# Substitutions in an antibody Fv against a VRR-NUC domain-containing protein

The target is a VRR-NUC domain-containing protein.

Target sequence: MVGPQMRGCDMTRRETYIEAKVCHYAHNKGWRQRKMQFIGRRGCPDRWFMRANGELIIIEFKDPNGKLSPHQRREVNWLKDHGFNAHVVDSIEQGRAIFDEWDAEPEE

Starting Fv, numbered sequentially along its heavy (H:) and light (L:) chains: VH: QVQLVQSGAEVKKPGASVKVSCKASGYTFLNSSINWVRQAPGQGLEWMGEIVIDTGGAYYDEKFQGRVTMTRDTSISTAYMELSRLRSDDTAVYYCARINQFSPKVIDYWGQGTTVTVSS VL: DIQMTQSPSFLSASVGDRVTITCRASQSIFSMLAWYQQKPEKAPKRLIYKASNLASGVPSRFSGSGSGTEFTLTISSLQPEDFATYYCQQYKILPRTFGQGTKLEIK

Predicted starting complex, target first:
Amino acid sequence: MVGPQMRGCDMTRRETYIEAKVCHYAHNKGWRQRKMQFIGRRGCPDRWFMRANGELIIIEFKDPNGKLSPHQRREVNWLKDHGFNAHVVDSIEQGRAIFDEWDAEPEE
Amino acid sequence: QVQLVQSGAEVKKPGASVKVSCKASGYTFLNSSINWVRQAPGQGLEWMGEIVIDTGGAYYDEKFQGRVTMTRDTSISTAYMELSRLRSDDTAVYYCARINQFSPKVIDYWGQGTTVTVSS
Amino acid sequence: DIQMTQSPSFLSASVGDRVTITCRASQSIFSMLAWYQQKPEKAPKRLIYKASNLASGVPSRFSGSGSGTEFTLTISSLQPEDFATYYCQQYKILPRTFGQGTKLEIK
């Protein structure tokens, strides 16, 4: 019998599904991913995607109707402002686009 | 077509300020950062700083910290660089340049440049 | 900060020559290096990113190689339109520093 997906720590079932699909997609493009937990900091663990030559993409997954807490927003903004590739993803399509665009040529 | 169109040439006296604009078109402005790079006559490229458009946060090279302010107005897809307490060695061409947030942090498009002349 | 050092600062060569420009980083940048071409009175144009990836619309005579701290830009058969100044830039960490440039003149 296939039991229902239990809600993980800080994630909804839709959020968990979106994350799983994007992680699988990234893996097929050669990315190693890890769920990160930051002890002593408020907010949800982030998902890090790592590839050879120091490539790093940081994604916070949310249900489409979910909102970042003020703390989460501040953390994501700090990463963006300091040159990290940090994103908030609330759909499979958005998540896949991040990895598709990583190696894409810039628009003319 | 991605396009960055900068404001026109400026002539300033020492001690004044200058504000250069950079209007973006042909892409989703929020999905980018704008870098500012200057080039003194006969010299190389010098990175000044970067503004992340969706956050409004900026990072400045230490050389310009305290004299430069980078801002943007998302309603008109325009980034700004303001340099204060101008000196003659601030005479240069000032470029804005785009980084796409979905790619490695490399500049892919440049504005046409804005000549700023600081003369005593 | 990561210092980027190009060599040579100036290069004179003939049409058809193979030209190599070197860029060295003061610490490893993996492959997070770009090459730009700037013609007189024009904005720079990206040639290479990720050390070896040719940008769209750039002639195949241009190529890049290297990783870590040493990188090269090669023009396999120099053309008259390749007269320009060439810059490397690291984008691993802020500030994103440029090399001092290499001015290439055609004999």
């Amino acid at each position: 019998m296939v039991g229902p997906q239990m809600r993980g720590c800080d994630m909804t079932r839709r959020e968990t599904y979106i994350e799983a699909k994007v992680c699988h997609y990234a893996h097929n493009k050669g990315w190693r991913q890890r769920k990160m937990q930051f002890i002593g900091r408020r907010g949800c663990p982030d998902r890090w995607f790592m590839r050879a030559n120091g490539e790093l993409i940081i994604i916070e997954f949310k249900d489409p109707n979910g909102k970042l807490s003020p703390h989460q927003r501040r953390e994501v903004n700090w990463l963006k402002d300091h040159g990290f590739n940090a994103h908030v993803v609330d759909s499979i399509e958005q998540g896949r686009a991040i990895f598709d665009e990583w190696d894409a040529e810039p628009e003319e | 077509q991605v396009q960055l169109v900068q404001s026109g040439a400026e002539v300033k006296k020492p001690g004044a300020s200058v504000k250069v604009s950079c209007k973006a078109s042909g892409y989703t402005f929020l999905n980018s950062s704008i870098n500012w790079v200057r080039q003194a006559p006969g010299q190389g490229l010098e990175w000044m700083g970067e503004i992340v458009i969706d956050t409004g946060g900026a990072y400045y090279d230490e050389k310009f910290q305290g004299r430069v302010t980078m801002t943007r107005d998302t309603s008109i897809s325009t980034a700004y660089m303001e340099l204060s307490r101008l000196r003659s060695d601030d005479t240069a061409v000032y470029y804005c340049a785009r980084i796409n947030q979905f790619s490695p942090k490399v500049i892919d498009y440049w504005g046409q440049g804005t000549t700023v002349t600081v003369s005593s | 900060d990561i210092q980027m050092t190009q060599s040579p600062s100036f290069l004179s060569a003939s049409v058809g020559d193979r030209v190599t420009i070197t860029c060295r980083a003061s610490q490893s940048i993996f492959s997070m290096l770009a090459w730009y071409q700037q013609k007189p009175e024009k904005a720079p144009k990206r040639l290479i990113y990720k050390a070896s990836n040719l940008a769209s619309g750039v002639p195949s005579r241009f190529s890049g190689s290297g990783s870590g701290t040493e990188f090269t830009l090669t023009i396999s058969s120099l053309q008259p339109e390749d007269f320009a100044t060439y810059y490397c830039q690291q984008y691993k960490i802020l500030p994103r520093t440029f090399g001092q440039g290499t001015k290439l003149e055609i004999k």

All structures and binding changes here come from a model's assessment of each variant's interface, not from measurement.

## H:Val52Gln

This substitution is predicted to diminish binding sharply. In the baseline, initially the starting design, H:Val52 in CDR-H2 rests against target Lys80. With glutamine, the model cannot place the antibody reliably. A longer, polar side chain may be a poor replacement for a compact hydrophobic one beside the lysine's aliphatic stem.

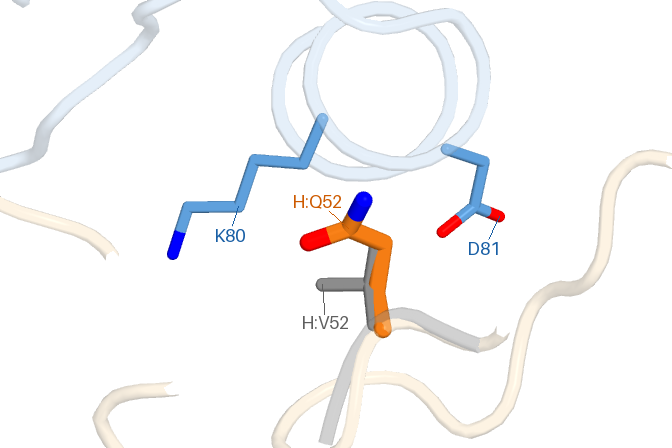
H:Val52Gln near target Lys80 and Asp81, with the old side chain in gray, the new one in orange and target residues in blue. Throughout, dashed lines are the polar contacts of just the one model drawn; the text follows the consensus of the predictions, so the two can differ.

## H:Tyr59Val/L:Tyr49Val/L:Ser56Met

The calculation disfavors this candidate. In the baseline, H:Tyr59 lies against target His82, while framework residue L:Tyr49 and the backbone of L:Ser56 in CDR-L2 hydrogen-bond to target Glu105. No dependable arrangement emerges for the variant. Losing two aromatic rings and the hydroxyls near the glutamate could be costly, but the three effects cannot be separated.

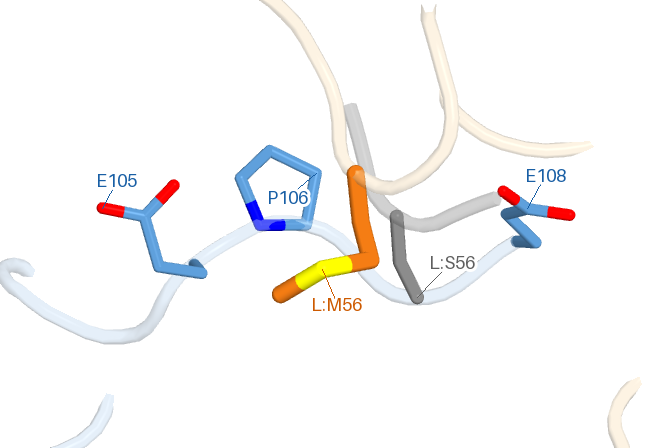
L:Ser56Met with target Glu105, Pro106 and Glu108.

## H:Gly57Tyr

Tyrosine here is expected to hurt badly. H:Gly57 in CDR-H2 only grazes target Asp81, and the variant's position on the target is uncertain. The loop may lack room for a ring, or may depend on glycine's backbone freedom.

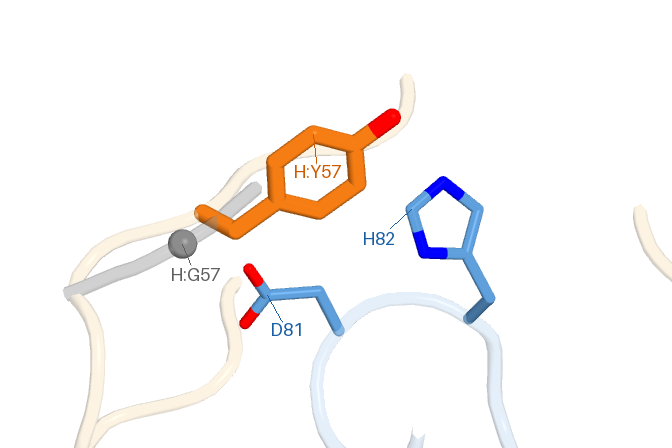
H:Gly57Tyr beside target Asp81 and His82.

## H:Ser103Asn/L:Tyr49Met/L:Ala55Phe

By the model, this candidate is much less likely to bind. H:Ser103 in CDR-H3 brushes target Asn85, Glu101 and Trp102, and L:Ala55 in CDR-L2 just reaches target Glu105. The new contacts cannot be assigned with confidence. Methionine cannot reproduce the hydroxyl bond from L:Tyr49 to Glu105, and phenylalanine may crowd the same area, though no single substitution can be blamed.

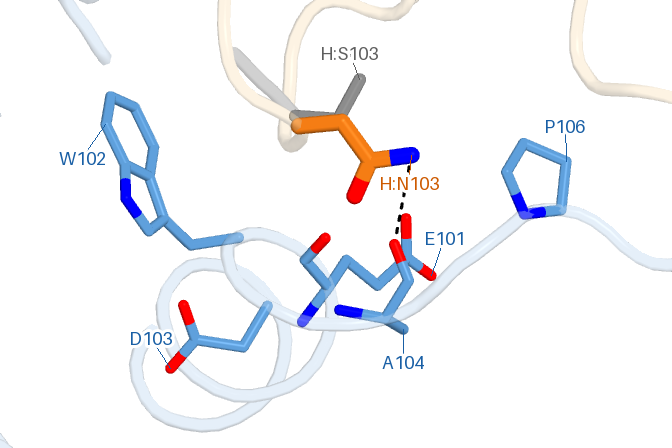
H:Ser103Asn among target Glu101, Trp102, Asp103, Ala104 and Pro106.

## H:Phe102Lys

The change is predicted to be roughly neutral, so the baseline stays. H:Phe102 in CDR-H3 sits against target His87, Ile98 and Glu101 and shares a backbone hydrogen bond with target Trp102. Lysine keeps only the Glu101 contact. A positive charge near that glutamate may offset the lost packing, although no salt bridge is modelled.

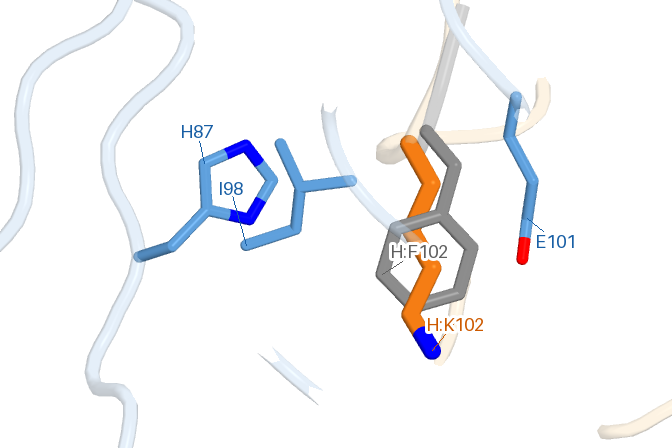
H:Phe102Lys with target His87, Ile98 and Glu101.

## H:Lys105Tyr

This CDR-H3 substitution is predicted to be strongly deleterious. H:Lys105 leans on target Asn85, whereas the tyrosine variant finds no convincing placement. A rigid ring may not fit where the flexible lysine does, and losing a positive charge may matter on this acidic surface.

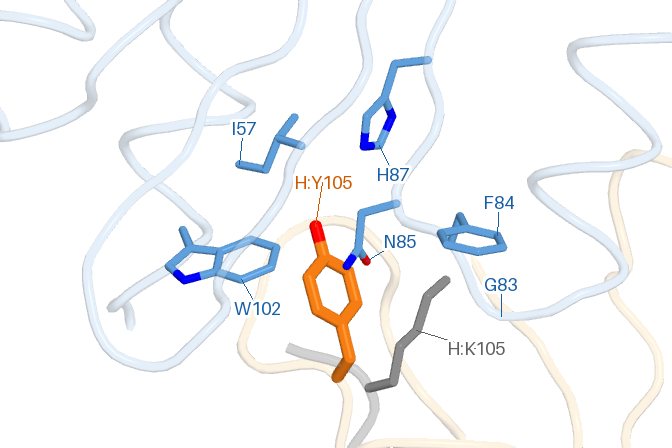
H:Lys105Tyr laid onto the baseline pose, with target Ile57, Gly83, Phe84, Asn85, His87 and Trp102.

## H:Ser103Pro

The calculation heavily disfavors proline at this position. The serine's faint contacts with target Asn85, Glu101 and Trp102 hardly explain so large an effect, and the variant has no trustworthy pose. Proline removes a backbone NH and restricts the chain, which could distort CDR-H3.

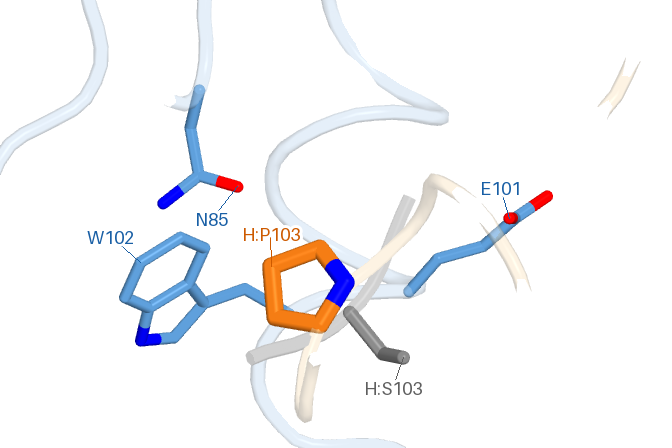
H:Ser103Pro near target Asn85, Glu101 and Trp102.

## H:Pro104Ser

Binding is predicted to diminish. The ring of H:Pro104 in CDR-H3 meets target Trp102, and with serine the docking becomes uncertain. A small polar side chain probably offers the indole too little nonpolar surface.

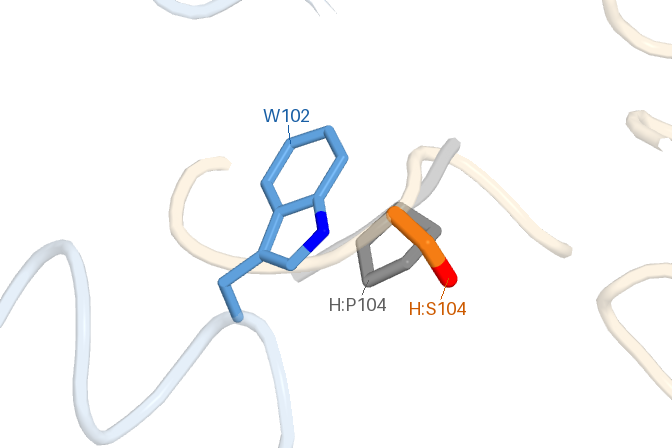
H:Pro104Ser beside target Trp102.

## H:Val52Ile/H:Ala58Thr/H:Phe102Leu

Together these substitutions are expected to hurt considerably. In the baseline, H:Val52 contacts target Lys80, H:Ala58 has no consistent partner, and H:Phe102 covers target His87, Ile98 and Glu101. The model settles on no clear complex for the variant. Since H:102 tolerates lysine, added bulk in CDR-H2 is a plausible cause, but this candidate does not isolate it.

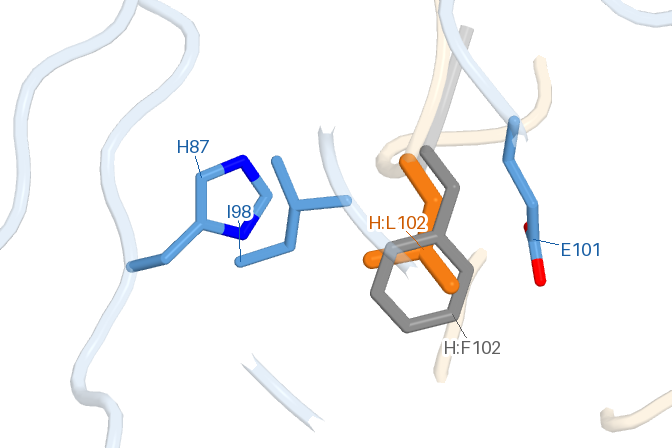
H:Phe102Leu with target His87, Ile98 and Glu101.

## L:Met32Phe

By the model, this candidate is about as likely to bind as the baseline, and it is not carried forward. Both side chains at this CDR-L1 position lie against target Gly54. Either hydrophobic group seems able to cover the backbone that glycine leaves exposed.

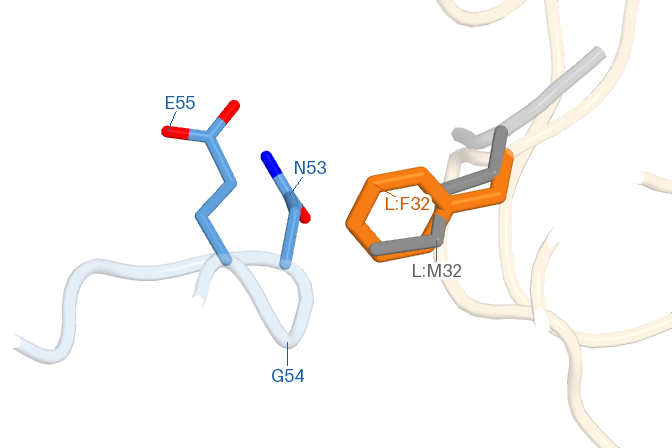
L:Met32Phe alongside target Asn53, Gly54 and Glu55.

## H:Tyr59Phe

Removing this hydroxyl is expected to make little difference, and the baseline keeps tyrosine. Phenylalanine preserves the CDR-H2 contact with target His82, suggesting that the ring supplies the useful interaction.

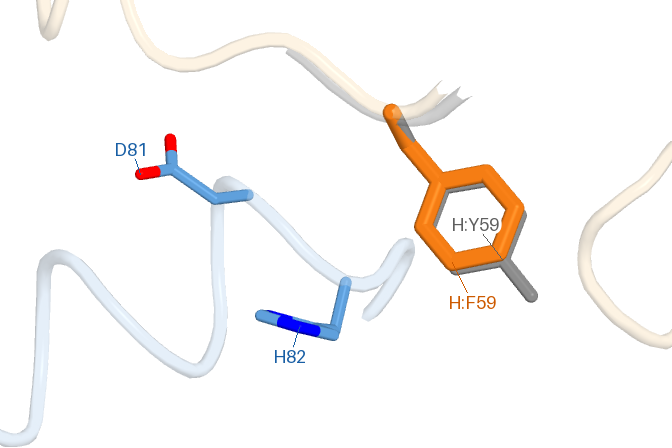
H:Tyr59Phe near target Asp81 and His82.

## H:Pro104Thr

Threonine is predicted to be deleterious. As with serine, the proline's contact with target Trp102 gives way to an unreliable pose. Both results are consistent with a small hydroxyl-bearing side chain being a poor partner for the tryptophan.

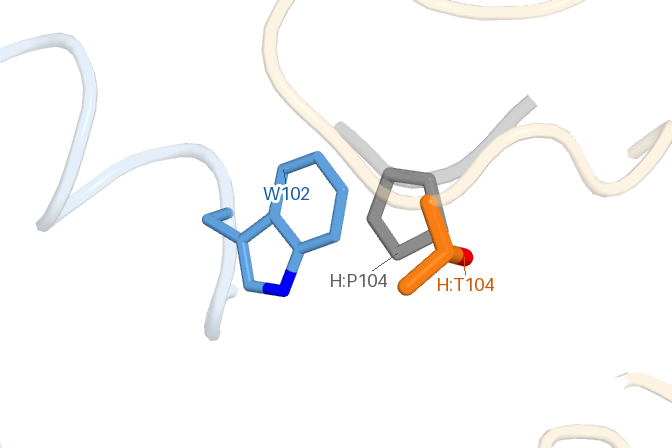
H:Pro104Thr beside target Trp102.

## H:Ser103Arg/H:Pro104Ile/L:Ser31Asn

This combination is predicted to boost binding greatly, and it becomes the baseline. Where serine made only glancing contacts, H:Arg103 lies along target Glu101 and hydrogen-bonds to its backbone. H:Ile104 retains the contact with target Trp102, and L:Asn31 in CDR-L1 retains the one with target Asn53. Nearby, H:Lys105 switches from packing against target Asn85 to hydrogen-bonding with it.

Arginine brings reach and positive charge to an acidic stretch. Isoleucine offers the tryptophan a hydrophobic surface, which suggests that serine and threonine lacked nonpolar bulk more than proline's rigidity. The three substitutions arrive together, however, so their individual contributions are unknown.

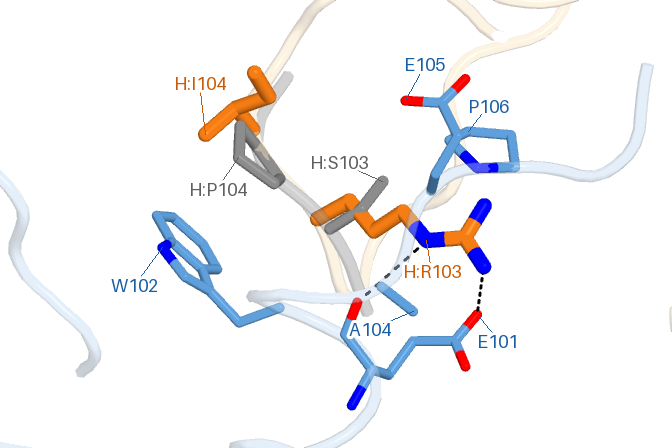
H:Ser103Arg/H:Pro104Ile with target Glu101, Trp102, Ala104, Glu105 and Pro106.

## L:Ala55Asn

Asparagine is expected to help, and it joins the baseline. Alanine scarcely reached target Glu105, while L:Asn55 hydrogen-bonds to the backbone of target Pro106.

The surrounding contacts also rearrange. H:Arg98 gains a salt bridge with target Glu107, H:Ile104 reaches Pro106, and the H:Arg103 hydrogen bond moves from the backbone of target Glu101 to that of Glu105. In exchange, Glu105 loses a salt bridge with L:Arg46 and its packing with L:Ser56. The new amide may help seat the target's C-terminal tail between the two chains.

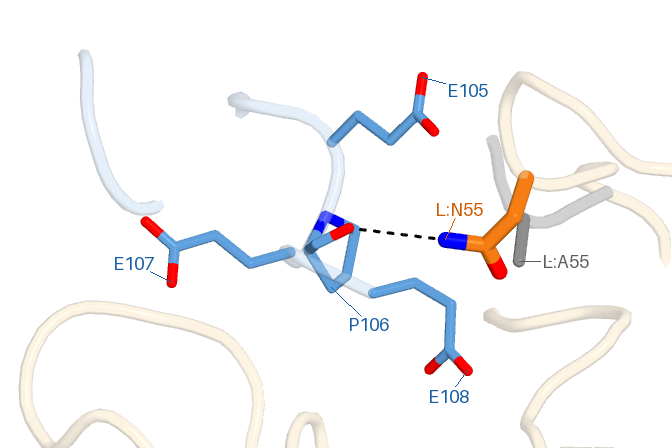
L:Ala55Asn next to target Glu105, Pro106, Glu107 and Glu108.

## H:Asn100Gly/H:Ile107Thr/L:Ser56Pro

This candidate is strongly disfavored by the calculation and is not kept. In the baseline, CDR-H3 residues H:Asn100 and H:Ile107 lightly touch target Glu101 and Glu108, respectively, and L:Ser56 hydrogen-bonds to target Glu105 through both backbone and side chain. None of the replacements holds a stable contact.

The antibody also shifts. H:Thr28 picks up target Ala97 and Glu101, and H:Leu30 meets target Gln94, while H:Thr55 releases target Lys80 and Asp81 and H:Tyr59 leaves target His82. Proline lacks both of serine's hydrogen-bond donors, which may loosen the tail, but changes in CDR-H3 shape could also contribute.

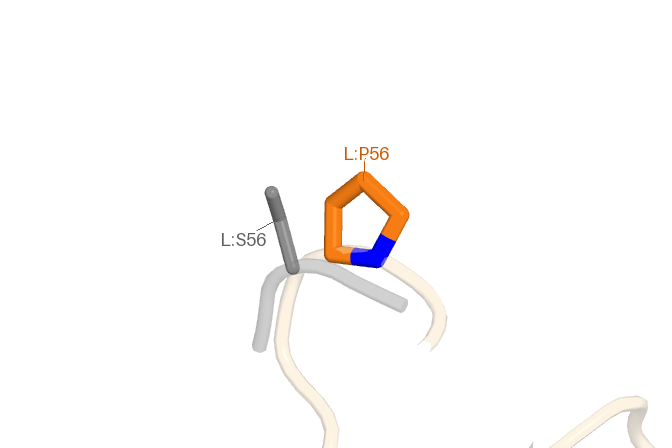
L:Ser56Pro with the baseline antibody laid onto the new pose and no target residue near enough to be drawn.

## The resulting design and the target's preferences

The best design is H:Ser103Arg/H:Pro104Ile/L:Ser31Asn/L:Ala55Asn. Its interface is modelled with confidence, and it is predicted to be far more likely to bind than the starting Fv.

Final sequence: VH: QVQLVQSGAEVKKPGASVKVSCKASGYTFLNSSINWVRQAPGQGLEWMGEIVIDTGGAYYDEKFQGRVTMTRDTSISTAYMELSRLRSDDTAVYYCARINQFRIKVIDYWGQGTTVTVSS VL: DIQMTQSPSFLSASVGDRVTITCRASQSIFNMLAWYQQKPEKAPKRLIYKASNLNSGVPSRFSGSGSGTEFTLTISSLQPEDFATYYCQQYKILPRTFGQGTKLEIK

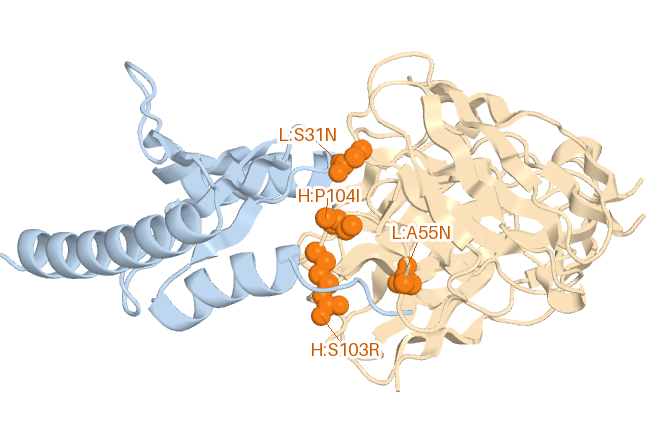
The whole final complex, with the target in pale blue, the antibody in pale orange and the side chains that differ from the start as orange spheres.

The predictions favor positive charges and hydrogen-bond donors along the target's acidic C-terminal stretch. H:Arg103 pairs with Glu101, H:Arg98 with Glu107 and L:Arg46 with Glu108, while L:Asn55 bonds to the Pro106 backbone and L:Ser56 to Glu105. Of these residues, only L:Asn55 has a predicted benefit shown in isolation.

They also favor a nonpolar side chain at H:104 against target Trp102, lysine over tyrosine at H:105 beside target Asn85, and a compact CDR-H2, where H:Val52, H:Asp54 and H:Thr55 surround target Lys80. There is some latitude elsewhere: H:59 accepts tyrosine or phenylalanine, L:32 methionine or phenylalanine, and H:102 phenylalanine or lysine.

The calculations argue against glutamine at H:52, tyrosine at H:57, proline at H:103, and serine or threonine at H:104. Replacing L:Tyr49 or L:Ser56 also looks risky, although that evidence comes only from candidates with several substitutions.